Q: A lone arginine stands among the leucines of a mostly hydrophobic site on this target, a conserved protein from Methanobacteriaceae, or possibly one domain of it.

The target sequence is: MYSKILLPTDGSKQANKAAEHAIWIARESGAEIIALTVMETSSLVGLPADDLIIRLREMLEEEASRSLEAVKKLVEESGADIKLTVRTDEGSPAEAILRTVEKEGVDLVVMGTSGKHGLDRFLLGSVAEKVVRSAGCPVLVVH

The starting 86-residue minibinder is: SEEEERMKEELISEFLDEFEEVVEEGGDKDLEKLYEEAKASLDFAYENGSPLKFMKLMAKVFTEMVFEIQERDGLPQSKELLKYLN

Modelled complex:
């Protein structure tokens, strides 16, 4: 059914939960997984302090590395023979996700939401909302 | 959202108030300069619509920089700022 699953991750609990669902689907379908993390570098533009910008960029890079390592570990622990490709992109998360769907021929996006923890089960995070509205393939949002 | 905007305003107010207290207790010229930079940077980020998550990361970076100055100068770490290292 699915051949290529896009799994955006920011290392959050919700993202790791989404990763577990993507892994299960990939195991059952034979799909490959592209794990994508997006460094939100658009917020760095125009900040008035060079030292702050350098430190923030280093921190974003470290966070990206940890996020992708978390997915690698989940795939390894699953014991499934899943082709996993890891990618880092920059800028707006929603735009990076949508570009990757088109460029890579993604046929399923599996993603978490950053809604308020335990407060509103119907609240869709801004990134997930934009992706659901604009993606050219099915999107599974994991709460 | 209106709620996220409120949370950003609360973060800025609380962080800068606590940082200002650190400056008043220390009297260090480098801490005074860093405080002014933090205020300018957080105000800029807020005015330009930076996400709450990113602004929390800014507070974390500034807290680390405060602790670096305190360690360099042999001053005790300001515990009221520890909550920003999450």
């Amino acid at each position: 059914m699915y051949s290529k699953i896009l799994l955006p991750t920011d290392g959050s609990k919700q993202a790791n939960k989404a990763a577990e669902h993507a892994i299960w689907i990939a195991r059952e379908s034979g799909a490959e997984i592209i794990a994508l993390t997006v460094m939100e570098t658009s917020s760095l533009v125009g900040l008035p302090a060079d030292d702050l910008i350098i430190r923030l960029r280093e921190m974003l890079e470290e966070e990206a590395s940890r996020s992708l390592e978390a997915v690698k570990k989940l795939v390894e622990e699953s014991g499934a023979d899943i082709k996993l490709t890891v990618r880092t992109d920059e800028g707006s998360p929603a735009e990076a996700i949508l570009r990757t769907v088109e460029k890579e021929g993604v046929d399923l996006v599996v993603m978490g939401t950053s809604g308020k923890h335990g407060l509103d089960r119907f609240l869709l995070g801004s990134v997930a909302e934009k992706v659901v509205r604009s993606a050219g393939c099915p999107v599974l949002v994991v709460h | 959202s209106e709620e996220e905007e409120r949370m950003k305003e609360e973060l800025i107010s609380e962080f800068l108030d606590e940082f200002e207290e650190v400056v008043e207790e220390g009297g260090d010229k480098d801490l005074e300069k860093l405080y002014e930079e933090a205020k300018a940077s957080l105000d800029f980020a807020y005015e330009n619509g930076s996400p709450l998550k990113f602004m929390k990361l800014m507070a974390k970076v500034f807290t680390e920089m405060v602790f670096e100055i305190q360690e360099r100068d042999g001053l005790p770490q300001s515990k009221e700022l520890l909550k920003y290292l999450n």

How do the two meet?

A: Binder helix 3 lays Phe54, Leu57, Met58, Val61 and Phe62 across a patch that includes target Leu52, Leu56 and Leu60. Binder Glu68 pairs with that arginine, Arg55, and binder Lys53 with target Glu63. From helix 2, Phe44 rests on the target loop at Gly46 and Leu47. All structures and outcomes here are predictions, with no measurements behind them.

Q: Trial 1 is Ser50→Thr/Phe54→Met, in a binder loop and helix 3. How does it fare?

A: It outperforms the start in silico and becomes the parent, the design that further mutations build on. Position 50 only grazes target Ser43 either way. Phe54 touches target Ser43, Leu44, Leu47 and Leu56, while Met54 keeps just Ser43 and Leu56. Binder Met58 and Met65 gain target Leu52 and Asp51 respectively, and binder Glu37 leaves target Ala49. Flexible methionine may let the helix settle, but neither mutation is tested alone.

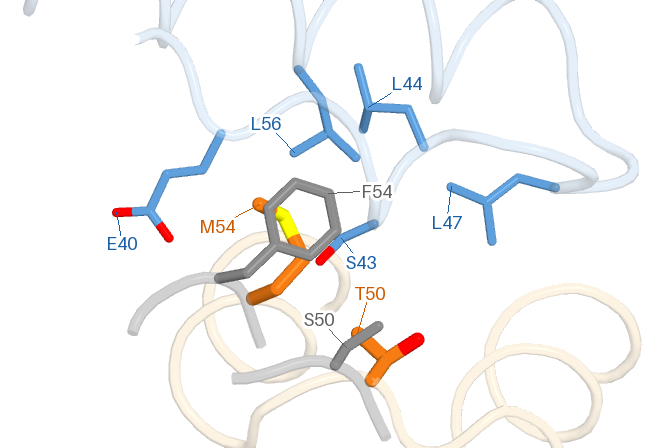
Ser50→Thr/Phe54→Met, with old side chains in gray, new ones in orange, and target Glu40, Ser43, Leu44, Leu47 and Leu56 in blue. Throughout, dashed lines are the polar contacts of just the one model drawn; some don't hold up in repeat predictions, and the text doesn't count them.

Q: What about Met54→Lys in trial 2?

A: It scores far below the parent. Met54 lies against target Ser43 and Leu56, whereas the lysine variant has no reliable docked position. Burying a charge beside leucines is the likely cost.

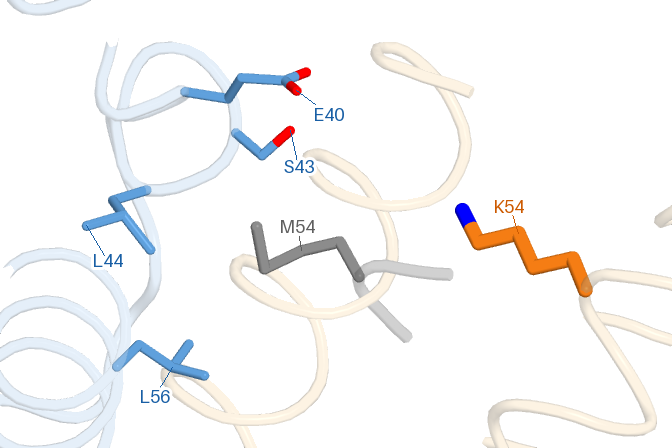
Met54→Lys overlaid on the parent's pose, near target Ser43, Leu44 and Leu56.

Q: Trial 3 reverses a charge on helix 3 with Glu68→Arg. What happens?

A: It scores about level, so the parent stays. The salt bridge to target Arg55 goes, as does binder Met65's contact with it, but binder Glu64 now pairs with Arg55 and may compensate.

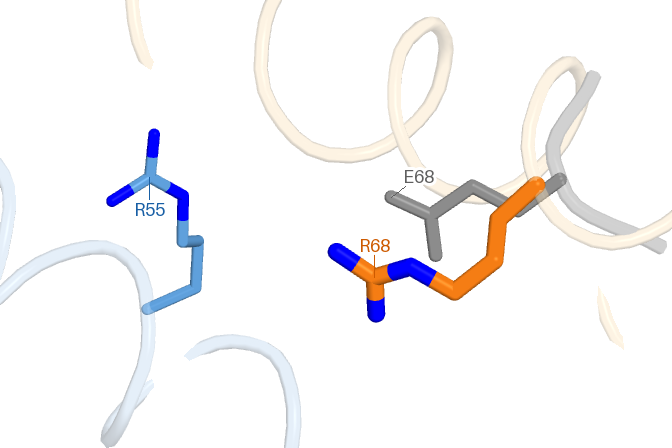
Glu68→Arg beside target Arg55.

Q: And trial 4, Thr50→Gln?

A: It underperforms in silico. Where threonine only brushes target Ser43, glutamine rests against it and hydrogen bonds to its backbone. These added contacts do not explain the decline, and Thr50 stays.

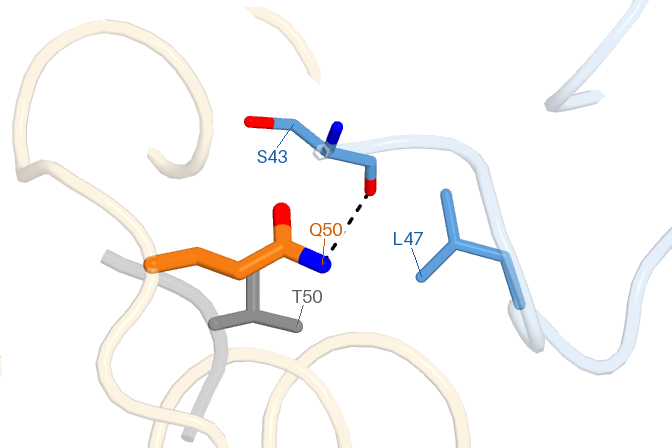
Thr50→Gln with target Ser43 and Leu47.

Q: Trial 5 makes Lys53→His on helix 3. What is the result?

A: This variant is expected to be a stronger binder and becomes the parent. In the previous parent, Lys53 sits near the like charge of target Lys116. Histidine instead hydrogen bonds to target Glu40 and leans on target His117, so a largely neutral ring seems to suit this polar corner. Binder Met58 also gains target Leu47, while Met54 loses target Leu56.

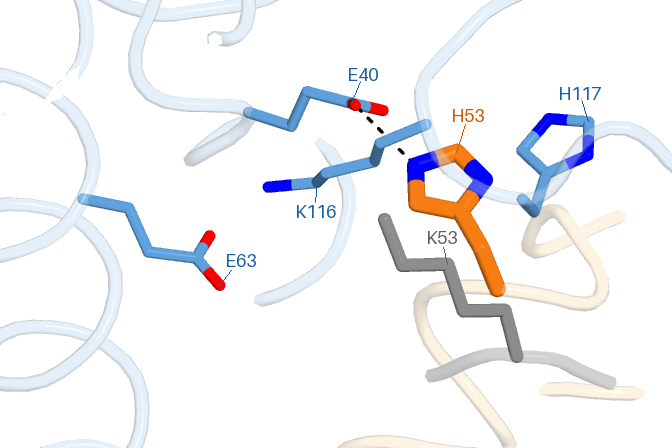
Lys53→His among target Glu40, Glu63, Lys116 and His117.

Q: How does Glu9→Lys/His53→Lys do in trial 6?

A: The pair is computed to be unfavorable. Position 9, on helix 1, has no lasting target contact in either form. Lys53 forms a salt bridge with target Glu63 but gives up Glu40 and His117, and binder Met54 regains target Leu56. Given trial 5, losing histidine is the likelier cause.

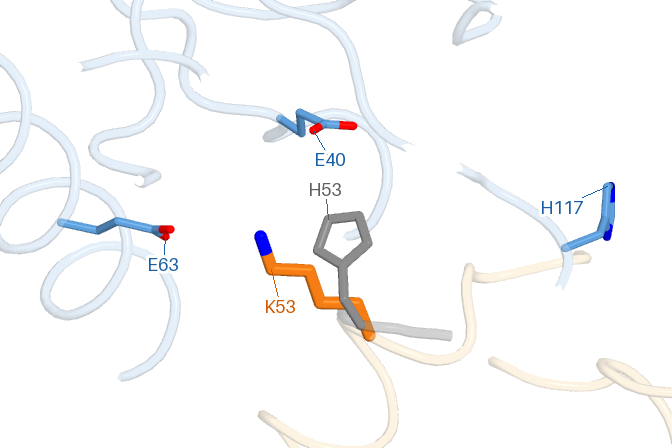
His53→Lys with target Glu40, Glu63 and His117.

Q: And His53→Asn in trial 7?

A: It scores below the parent, which keeps His53. Asparagine still touches target His117 but lacks the hydrogen bond to Glu40. Simply avoiding a positive charge thus appears insufficient, and histidine's reach and shape probably matter.

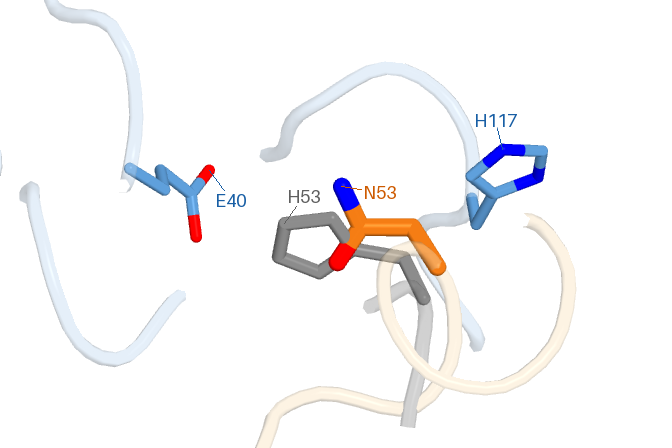
His53→Asn near target Glu40 and His117.

Q: Trial 8 puts Pro51→Arg in the loop before helix 3. Does the prediction move?

A: Hardly, and the mutation is not kept. Proline skims target Glu40 and Ser43, while arginine forms a salt bridge with Glu40, and binder Leu52 reaches target His117. However, binder His53 trades Glu40 for target Glu63 and Lys116, and Met58 loses target Leu47. Gains and losses may cancel.

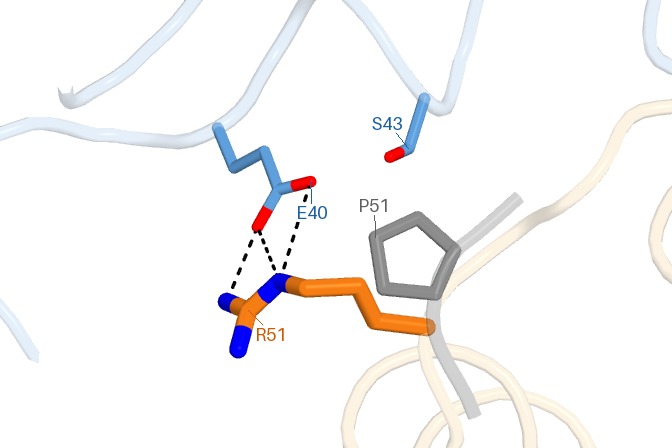
Pro51→Arg with target Glu40 and Ser43.

Q: What does Pro51→Asn do in trial 9?

A: It also scores about even, leaving Pro51 in place. Asparagine hydrogen bonds to target Glu40 and touches His117, while binder His53 and Met58 shift as in trial 8. Positions 51 and 53 seem to compete for the same glutamate.

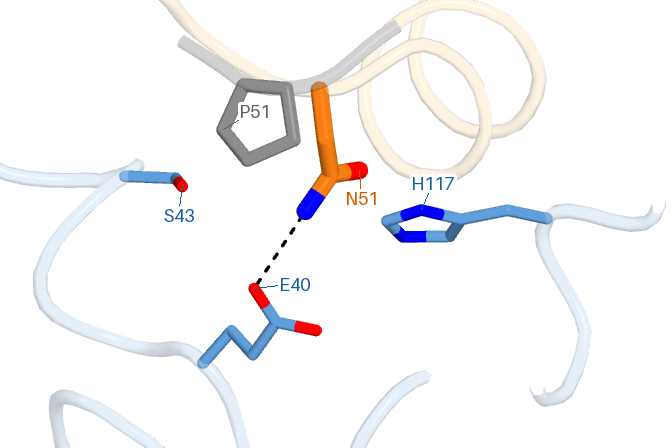
Pro51→Asn with target Glu40, Ser43 and His117.

Q: Trial 10 changes the binder's first residue, Ser1→Arg. What follows?

A: The prediction is essentially unchanged, and the parent stays. Neither side chain holds a target contact. Binder Met58 loses target Leu47, apparently at little cost.

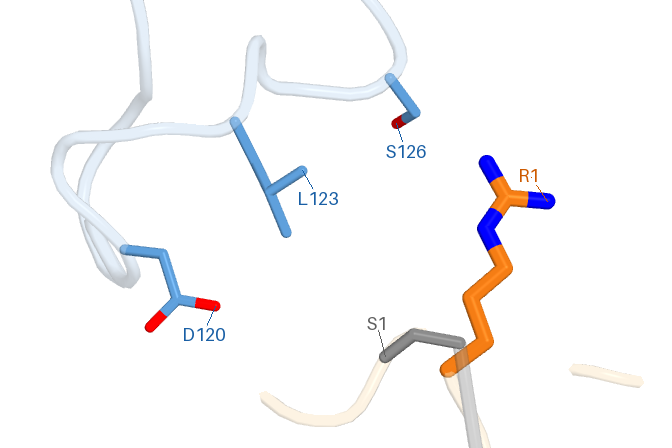
Ser1→Arg with target Asp120, Leu123 and Ser126.

Q: How about Phe44→Gln on helix 2, in trial 11?

A: It is expected to be a far weaker binder. Phenylalanine covers target Gly46 and Leu47, and with glutamine no convincing complex emerges. Glycine leaves the loop backbone open to a flat ring, a fit that a flexible polar side chain probably cannot reproduce.

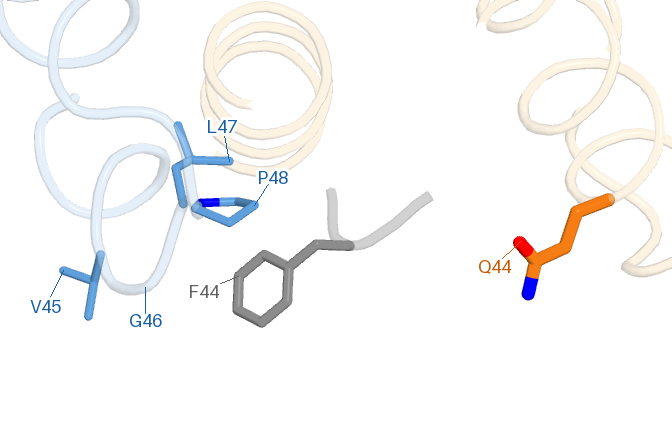
Phe44→Gln overlaid on the parent's pose, beside target Val45, Gly46, Leu47 and Pro48.

Q: Trial 12 is Glu4→Lys, on helix 1. How does it compare?

A: It is computed to be about neutral and is not carried forward. Neither residue engages the target steadily, and the only loss is again binder Met58's contact with target Leu47.

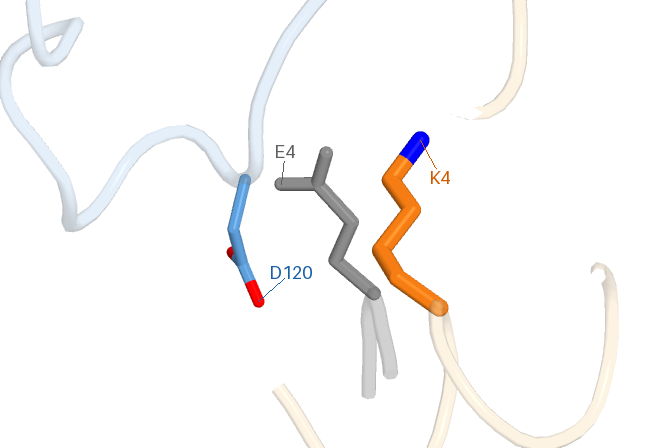
Glu4→Lys with target Asp120.

Q: What comes of Thr50→Gln/Met65→Trp in trial 13?

A: The pair roughly ties with the parent and is not kept. Gln50 rests on target Ser43, and Trp65, on helix 3, adds target Leu52 to methionine's Asp51 and Arg55. Binder Glu37 nears the like charge of target Asp51, His53 swaps target Glu40 for Glu63, and Val61 loses target Leu56. Binder Glu64 replaces Glu68 at target Arg55. Tryptophan might offset the glutamine penalty of trial 4, but it is not tested alone, and the parent has changed since.

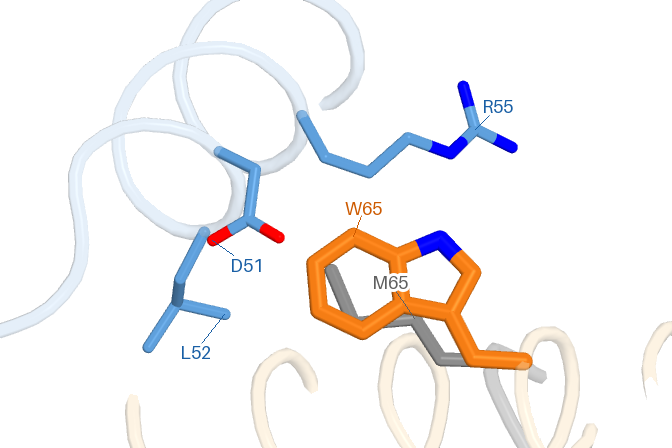
Met65→Trp with target Asp51, Leu52 and Arg55.

Q: And trial 14, Ala40→Leu on helix 2?

A: There is no clear change in silico, so alanine stays. Despite its size, leucine only grazes target Pro48, as alanine does, and binder Met58 loses target Leu47.

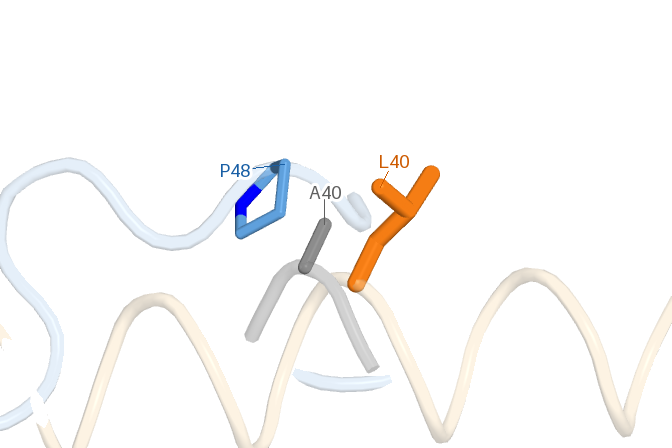
Ala40→Leu near target Pro48.

Q: Trial 15 makes Leu57→Lys on helix 3. How does it fare?

A: It scores above the parent and takes its place. In the previous parent, Leu57 makes only glancing contact with target Leu56 and Met59. Lysine lies along target Met59 and Leu60 and forms a salt bridge with Glu63. Its hydrocarbon stem and charged tip plausibly suit this border of the hydrophobic patch, enough to outweigh the nearby target Lys116.

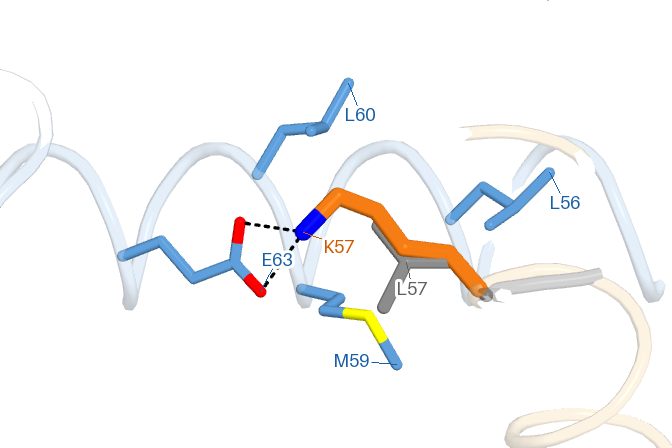
Leu57→Lys with target Leu56, Met59, Leu60 and Glu63.

Q: What about Glu64→Met, further along that helix, in trial 16?

A: It underperforms in silico by a wide margin, and the binder docks differently. Neither residue has a steady target contact, so direct contacts do not explain this. Glu64 does reach target Arg55 in trials 3 and 13, and its charge may help orient the helix.

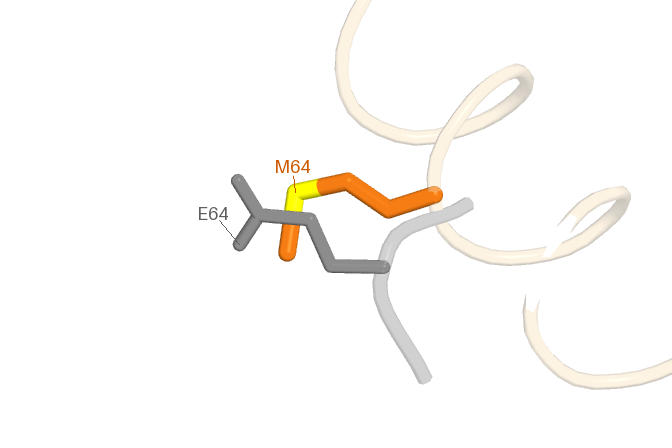
Glu64→Met with the parent overlaid on the variant's pose, and no target residue near enough to draw.

Q: Trial 17 combines Met54→Lys/Phe62→Tyr, both on helix 3. What is the outcome?

A: It is computed to be strongly unfavorable. In the parent, Met54 touches target Ser43 and Leu60, and Phe62 touches target Leu52, but the variant finds no dependable placement. Lys54 alone has a similar effect in trial 2, so tyrosine's part cannot be judged.

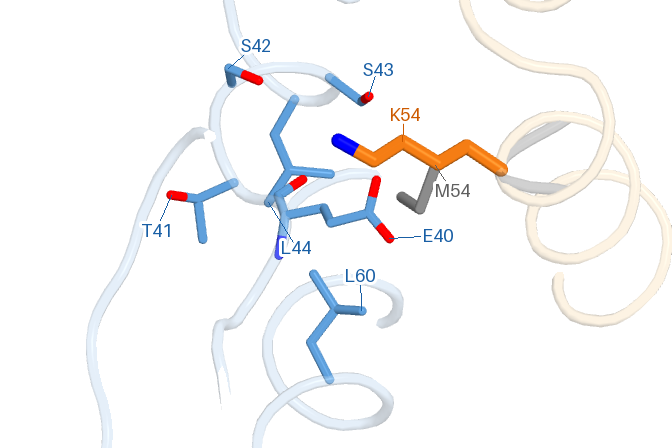
Met54→Lys overlaid on the parent's pose, near target Glu40, Ser43, Leu44 and Leu60.

Q: Which design comes out best overall?

A: The one from trial 15, which carries Ser50→Thr/Lys53→His/Phe54→Met/Leu57→Lys. It scores far above the start, and its interface is predicted with confidence.

Its sequence is: SEEEERMKEELISEFLDEFEEVVEEGGDKDLEKLYEEAKASLDFAYENGTPLHMMKKMAKVFTEMVFEIQERDGLPQSKELLKYLN

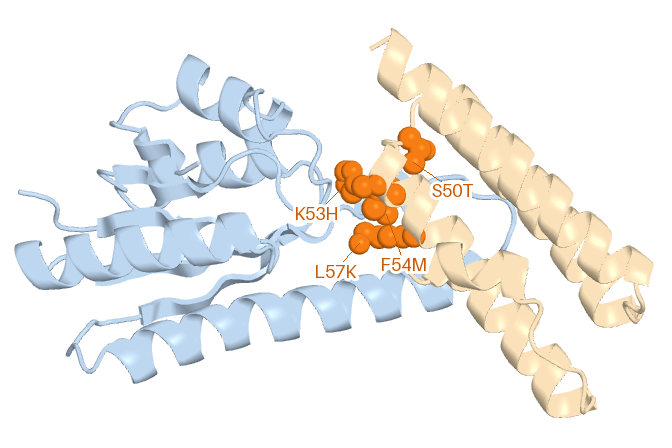
The final complex, with the target in pale blue, the binder in pale orange, and side chains that differ from the start as orange spheres.

Q: What does this target want from a binder?

A: The predictions favor a hydrophobic center, with binder Met54, Met58, Val61 and Phe62 covering target Leu47, Leu52, Leu56 and Leu60, and the ring of Phe44 on the target loop from Gly46 to Pro48. Positions 58, 61 and 62 are supported by their contacts rather than by single mutations.

At the rim, they favor histidine at binder position 53 for target Glu40 and His117, and lysine at 57 to cross target Met59 and Leu60 toward Glu63. Binder Met65 and Glu68 meet target Arg55, though Glu68 appears replaceable with Glu64 nearby. The changes tried at binder positions 1, 4, 40 and 51 offer little.

In the binder, the predictions disfavor glutamine alone at 50 and lysine or asparagine at 53, and most strongly lysine at 54, glutamine at 44 and methionine at 64.